The target is an RNA polymerase sigma-70 region 4 domain-containing protein from Ruminococcus.

Target sequence: MRHQRYIIERDSAKGVLHYGSEEELYKMSPYGLYEYEQEQQEAEYRALLRKAMYMALSDLQEWNPHWYELVTEYYLSEPRPTLEQVGERYGVSRQAVTKSIRKGMTVLRCHANMHLAELLNE

Starting minibinder sequence: MSLKALERLFEDIEEFKPIYVQYVPKKNSDLAEVHISYKGESYIVEATKEEFKKILRKLVEELDDE

Structure prediction before any mutation:
């Protein structure tokens, strides 16, 4: 198969939820598939999620320091800058910032999910 | 970094909609079951952590082609 080993095409109807909206994304968050109903369980997930995110931030910085800087600049600055302001600060177009942040967030979220799953597996 | 700052990284901003992944390690194995949602399709891949990172690298490269 061409590139199928890495992205195996499977019939998605059999067991994988699609993320299509903000509400569905929330239900499929790294905290689990559904809303928490117990405060204690929720606190445990939040602690592990924080740890996973710190690890993922380190991974992103190693993967691509430029993406790391753009992601942290946009998401963590107060007040939050516009994408044009980030572009000016880093000498790139607004469109380049958007592409780089999308890639950085993909790395960050996928690595955070991996680390969280490993932490939960103890 | 503060707890509030970390949680901002989970804000869903349409322009940066990432590829979503559920990573499920298999007990007593170096393999994981990886569920990937991308371009409206869902995939299940059995992969080592190294293979997962290679898959992710390819997916990130494809984001430039959109």
């Amino acid at each position: 198969m061409r590139h199928q080993r890495y992205i195996i095409e499977r019939d998605s109807a059999k067991g994988v939820l699609h993320y299509g909206s903000e509400e569905e994304l929330y239900k499929m968050s790294p905290y689990g598939l559904y809303e928490y109903e117990q405060e204690q369980q929720e606190a445990e997930y939040r602690a592990l999620l924080r740890k996973a995110m710190y690890m993922a931030l380190s991974d992103l910085q190693e993967w691509n320091p430029h993406w790391y800087e753009l992601v942290t600049e946009y998401y963590l600055s107060e007040p939050r800058p516009t994408l044009e302001q980030v572009g000016e600060r880093y000498g790139v177009s607004r469109q380049a910032v958007t592409k780089s942040i999308r890639k950085g967030m993909t790395v960050l979220r996928c690595h955070a999910n991996m680390h969280l799953a490993e932490l939960l597996n103890e | 970094m503060s707890l509030k700052a970390l949680e901002r990284l989970f804000e869903d901003i349409e322009e940066f909609k990432p590829i979503y992944v559920q990573y499920v390690p298999k007990k007593n194995s170096d393999l994981a079951e990886v569920h990937i949602s991308y371009k409206g399709e869902s995939y299940i891949v059995e992969a080592t952590k190294e293979e997962f990172k290679k898959i992710l690298r390819k997916l990130v490269e494809e984001l430039d082609d959109e």

All structures and effects described here come from comparing computed predictions, not from measurement.

## Mutant 1

With E7R, L9M, Y43F and F52H, predicted binding deteriorates sharply from that of the starting design. Originally, E7 in the binder's first helix forms a salt bridge with target R46, L9 sits among target M53, L57, Y75, L76 and L108, and F52 in the second helix covers target C110 and M114. Charge reversal and a more polar ring plausibly suit these sites poorly, but the mutant cannot be placed reliably on the target.

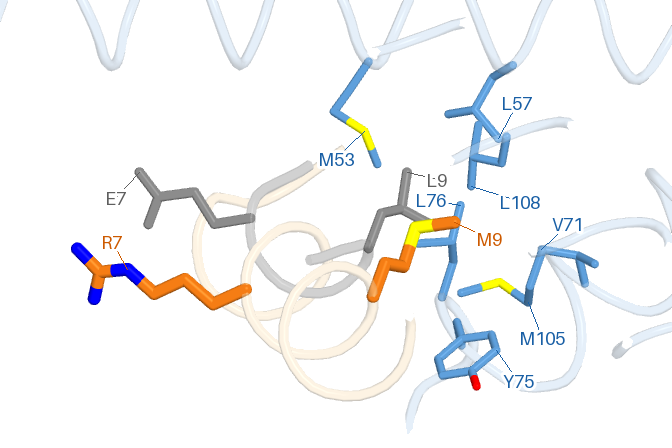
L9M and E7R are shown with target residues including M53, L57 and Y75, with old side chains gray, new ones orange and the target's residues blue. The close-ups each come from a single predicted structure, whose polar contacts are dashed; the description keeps to bonds found in a majority of the models.

## Mutant 2

After P18I, Q22M, V45A and D64N, modelled binding is far worse than that of the starting design. Binder loop residue 18 trades target T106 and R109 for R102, and neutral N64 loses the salt bridge to target K103. The binder also shifts, perhaps because the loop lacks its rigid proline.

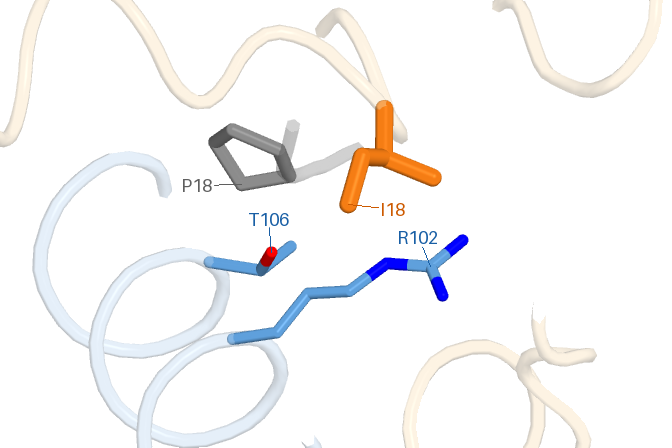
P18I is shown beside target R102 and T106, with the old binder laid onto the new pose.

## Mutant 3

Together, E7Q, F10W, Y43K and D64E are expected to weaken the complex greatly. Uncharged Q7 gives up the salt bridge to target R46. The bulkier W10 still lies against target L49 and M53 but loses the backbone hydrogen bond to R109. E64 preserves the bridge to target K103, so the first-helix changes are likelier causes.

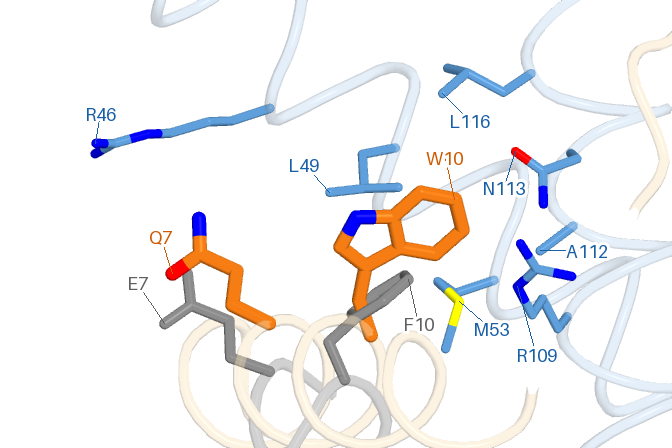
F10W and E7Q are shown with target residues including R46, L49, M53 and R109.

## Mutant 4

Computed binding after A5R, H35K, I44K and L63I is much reduced. R5 gains a hydrogen bond to the backbone of target L76, while I63 moves from target R102 and K103 to T106. In the binder's strands, K35 loses the histidine's contact with target V16, and K44 finds no lasting partner.

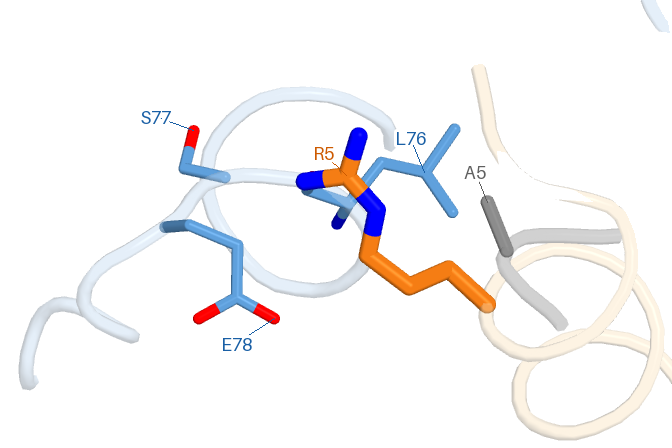
A5R is shown with target L76, S77 and E78.

## Mutant 5

Here L9Y, F10Y, Y20I and E62K are examined, and they greatly diminish predicted binding. Y9 exchanges the leucine's whole hydrophobic cluster for target M105, and Y10 leaves target M53 and only grazes L49. Polar hydroxyls, and the extra bulk at position 9, probably fit this nonpolar surface badly.

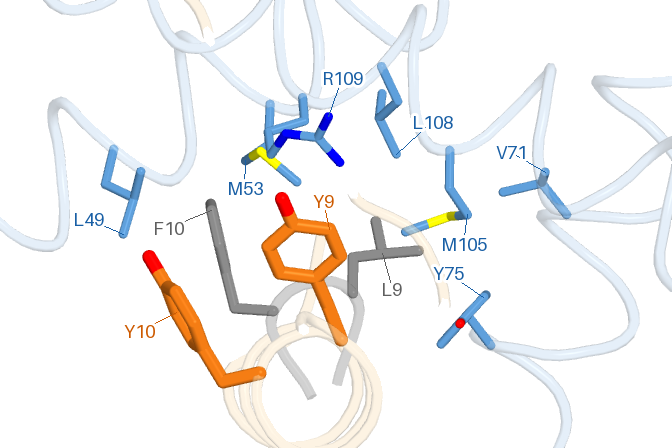
L9Y and F10Y are shown with target residues including L49, M53 and M105.

## Mutant 6

Modelled binding deteriorates severely after L9M, D12M, V21S and D64E. Serine removes the nonpolar side chain that the binder's first strand rests on target C110, and flexible methionine again replaces the well-embedded L9. No dependable bound arrangement emerges, so the new contacts are unknown.

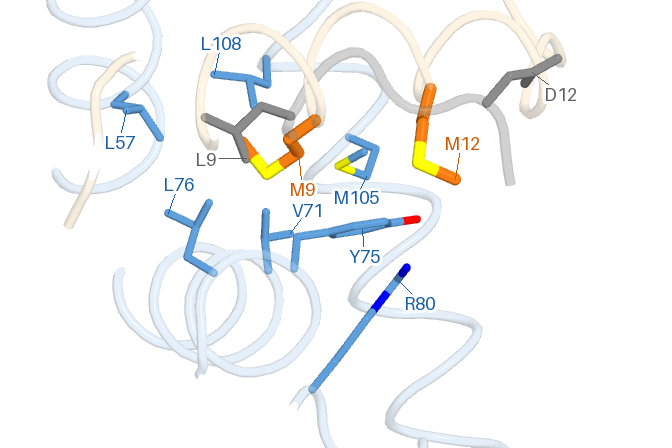
L9M and D12M are shown with target residues including L57, Y75 and R80.

## Mutant 7

With I13V, P18N, Y20I and Y23K, predicted binding is far worse than that of the starting design. Originally, I13 meets target Y74 and Y75, P18 meets T106 and R109, and Y23 lies over M114 and A117. Smaller or more polar replacements may erode this packing, though the mutant's placement is too uncertain to tell.

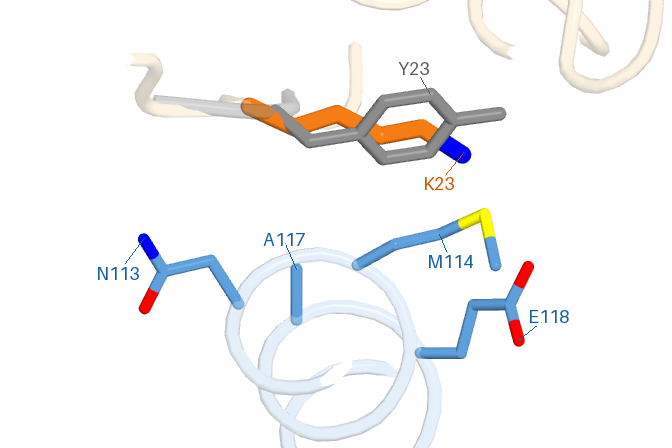
Y23K is shown with target N113, M114, A117 and E118.

## Mutant 8

The combination of R8D, F10R, I13M and S37Y is expected to weaken the complex substantially. Charge reversal at binder position 8 removes the salt bridge to target E78, and R10 abandons target L49 and M53, a patch presumably ill suited to a charge. M13 reaches target M53 as the binder shifts, but L9 loses target Y75 and L108.

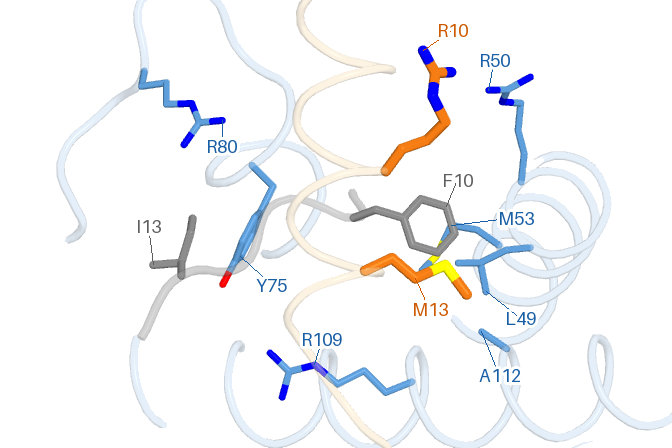
F10R and I13M are shown with target residues including L49, M53 and Y75.

## Mutant 9

Computed binding after A5R, E14Q, Y20E and L63I is much improved. Whereas E14 has no lasting partner, Q14 lies against target R109 and hydrogen bonds to N113. R5 bonds to the backbone of target L76, I63 adds target T106 to R102 and K103, and E20 only brushes target R109. The binder resettles, with L9 gaining target M105 but losing L57 and L108.

A5R and L63I also occur in mutant 4, so the difference lies in adding E14Q and Y20E, sparing H35 and I44, or both. This mutant becomes the best design so far, and all four substitutions carry forward.

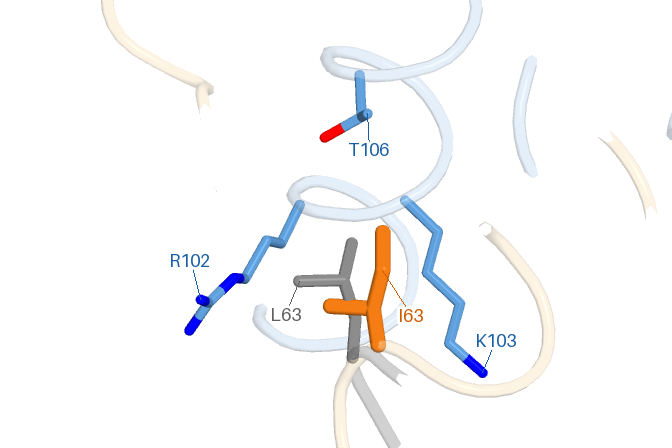
L63I is shown with target R102, K103 and T106.

## Mutant 10

Here L3Q, R5K, I13A and I63N are examined, and they diminish predicted binding relative to mutant 9. A13 keeps target R109 but loses M53, M105 and L108, while polar N63 disengages from target R102, K103 and T106. A new salt bridge from K5 to target E78 apparently does not compensate.

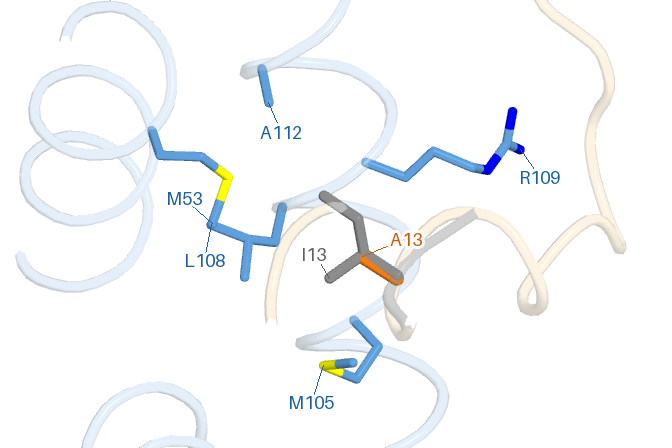
I13A is shown with target M53, M105, L108, R109 and A112.

## Mutant 11

After I13A, F16Y, V21T and K26I, modelled binding remains comparable to that of mutant 9, which is retained. Y16 keeps its contacts with target R102 and M105 and adds a hydrogen bond to Y75, while T21 holds target C110. A13 again sheds contacts, but binder L9 regains target L57 and L108, which may offset the loss.

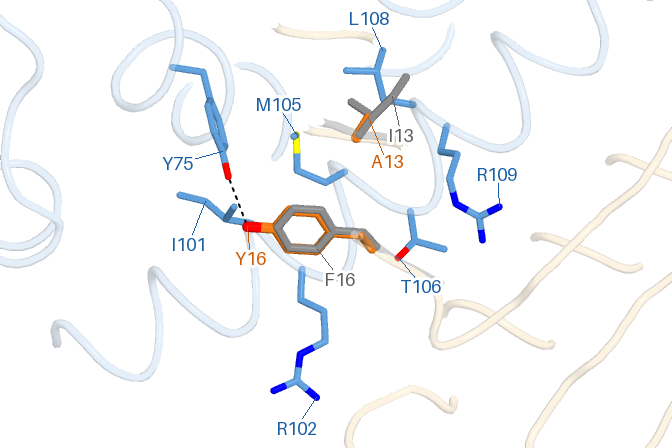
F16Y and I13A are shown with target residues including Y75, R102, M105 and R109.

## Mutant 12

With L3I, I13V, R57M and E61N, predicted binding is worse than that of the best design so far. The shorter V13 loses target M53, but I3 and M57 retain target R50 and W63, respectively, and N61 stays peripheral. These modest contact changes do not clearly explain the decline.

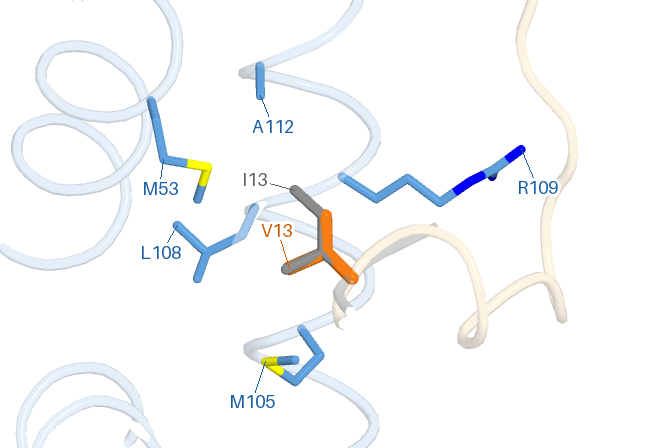
I13V is shown with target M53, M105, L108, R109 and A112.

## Mutant 13

L3M, R5F, E7D and D64T are together expected to weaken the complex markedly. F5 gains nonpolar contacts, including target L57 and Y75. However, the shorter D7 loses the salt bridge to target R50, and neutral T64 loses that to target R102. This suggests that reach matters as well as charge when pairing with these arginines.

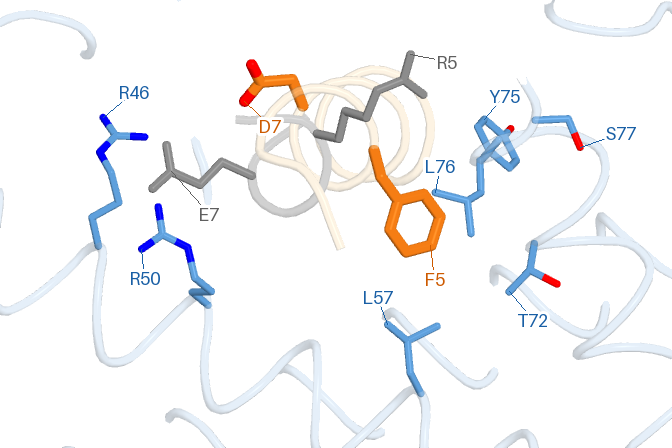
R5F and E7D are shown with target residues including R46, R50, Y75 and L76.

## Mutant 14

Computed binding after R5M, I13A, L56V and R57Q is improved. M5 rests on target L76, a nonpolar match that replaces the arginine's hydrogen bond. In the second helix, V56 keeps target C110, and the Q57 amide adds a hydrogen bond to target W63.

As in the other A13 mutants, binder L9 recovers target L57 and L108, possibly because alanine leaves it room. Those mutants fare differently, so I13A cannot be credited alone. All four substitutions carry forward into the new best design so far.

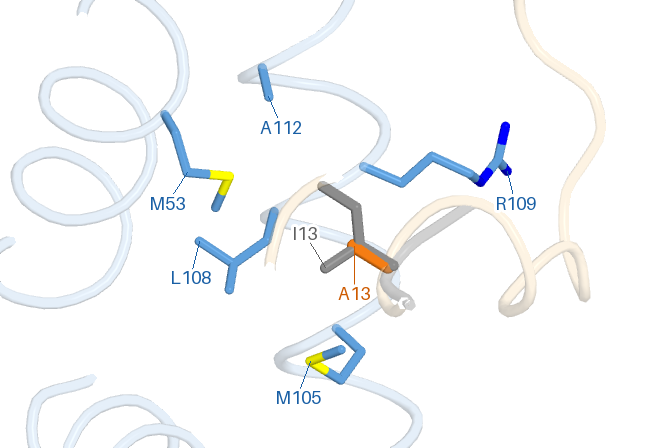
I13A is shown with target residues including M105, L108 and R109.

## Mutant 15

Here L9F, F52I, I63V and D64P are examined, and they greatly diminish predicted binding relative to mutant 14. The larger F9 loses target L57, I52 loses target C110, and the binder shifts. Proline at position 64 removes the salt bridge to target R102 and may also distort the end of the second helix.

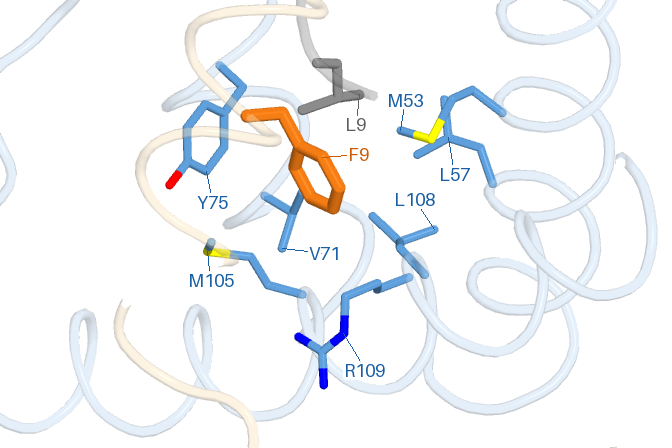
L9F is shown with target residues including M53, L57, Y75 and L108.

## Mutant 16

Modelled binding deteriorates steeply after L3Y, L9M, F16Q and K53H. M9 stays in the hydrophobic cluster, exchanging target M53 for V71. Lacking an aromatic ring, Q16 loses target R102 and M105, and its backbone bond to R109 also disappears. H53 forfeits the lysine's salt bridge to target D59. Any of these changes may contribute.

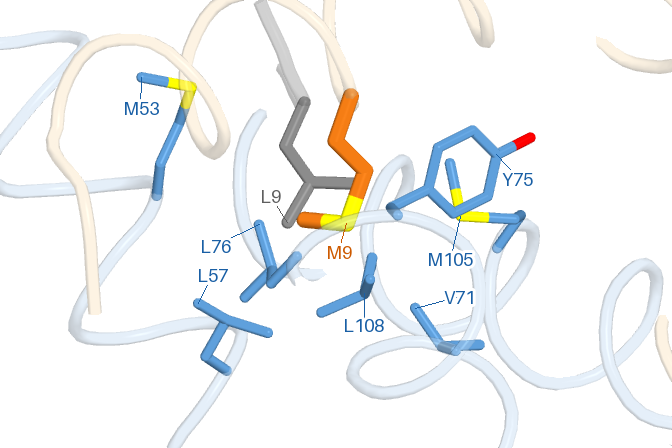
L9M is shown with target residues including M53, V71, Y75 and M105.

## Mutant 17

With L3F, L6V, Y23K and K26L, predicted binding is far worse than that of the best design so far. F3 and V6 keep the same partners, though perhaps with a poorer fit. K23 forms a salt bridge with target E118 but loses M114, and nearby binder P25 leaves target A117 and N121. Charge pairing seems a poor substitute for the tyrosine's packing.

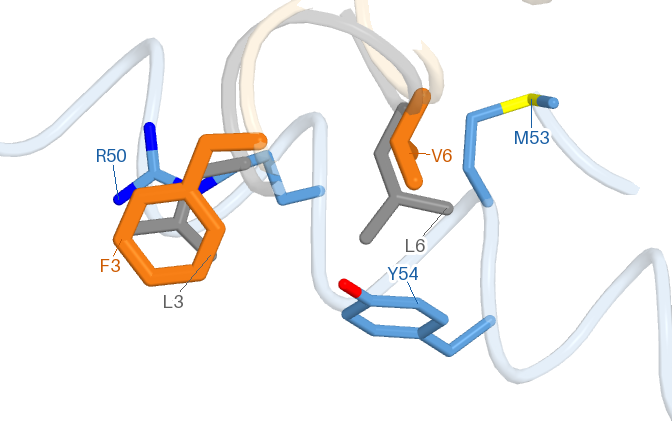
L6V and L3F are shown with target R50, M53 and Y54, with the old binder laid onto the new pose.

## Overall best design

Mutant 14 is the best design overall, with far better predicted binding than the start and a confidently modelled interface. It carries A5M, I13A, E14Q, Y20E, L56V, R57Q and L63I.

Final sequence: MSLKMLERLFEDAQEFKPIEVQYVPKKNSDLAEVHISYKGESYIVEATKEEFKKIVQKLVEEIDDE

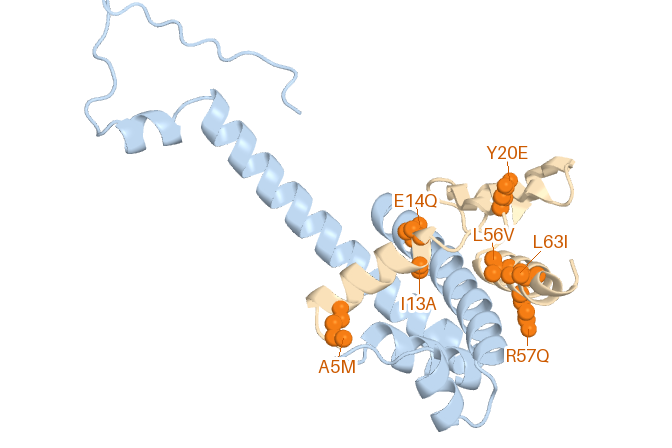
The whole final complex is shown with the target pale blue, the binder pale orange and the side chains that differ from the start as orange spheres.

## What the predictions favor

Because substitutions always come in groups, preferences at single positions are inferences. The predictions favor a nonpolar face on the binder's first helix: L6 against target M53 and Y54, L9 among target M53, L57, Y75, M105 and L108, and F10 against target L49, M53, A112 and L116. They also favor an aromatic ring at binder position 16 beside target R102 and M105, proline at 18, and Y23 and F52 over target M114. Small side chains suffice at binder positions 13 and 56, while V60 and I63 supply aliphatic packing near target K103.

Around this core, the favored design pairs binder E7 with target R50, D64 with R102, and K53 with D59. Its neutral amides Q14 and Q57 hydrogen bond to target N113 and W63, respectively.

The predictions argue against replacing binder E7, L9, F10 or D64, since even conservative changes there appear only in mutants that fare far worse. They also disfavor replacing L3, removing the rings at positions 16 and 23, altering F52, and trading established nonpolar packing for a new salt bridge.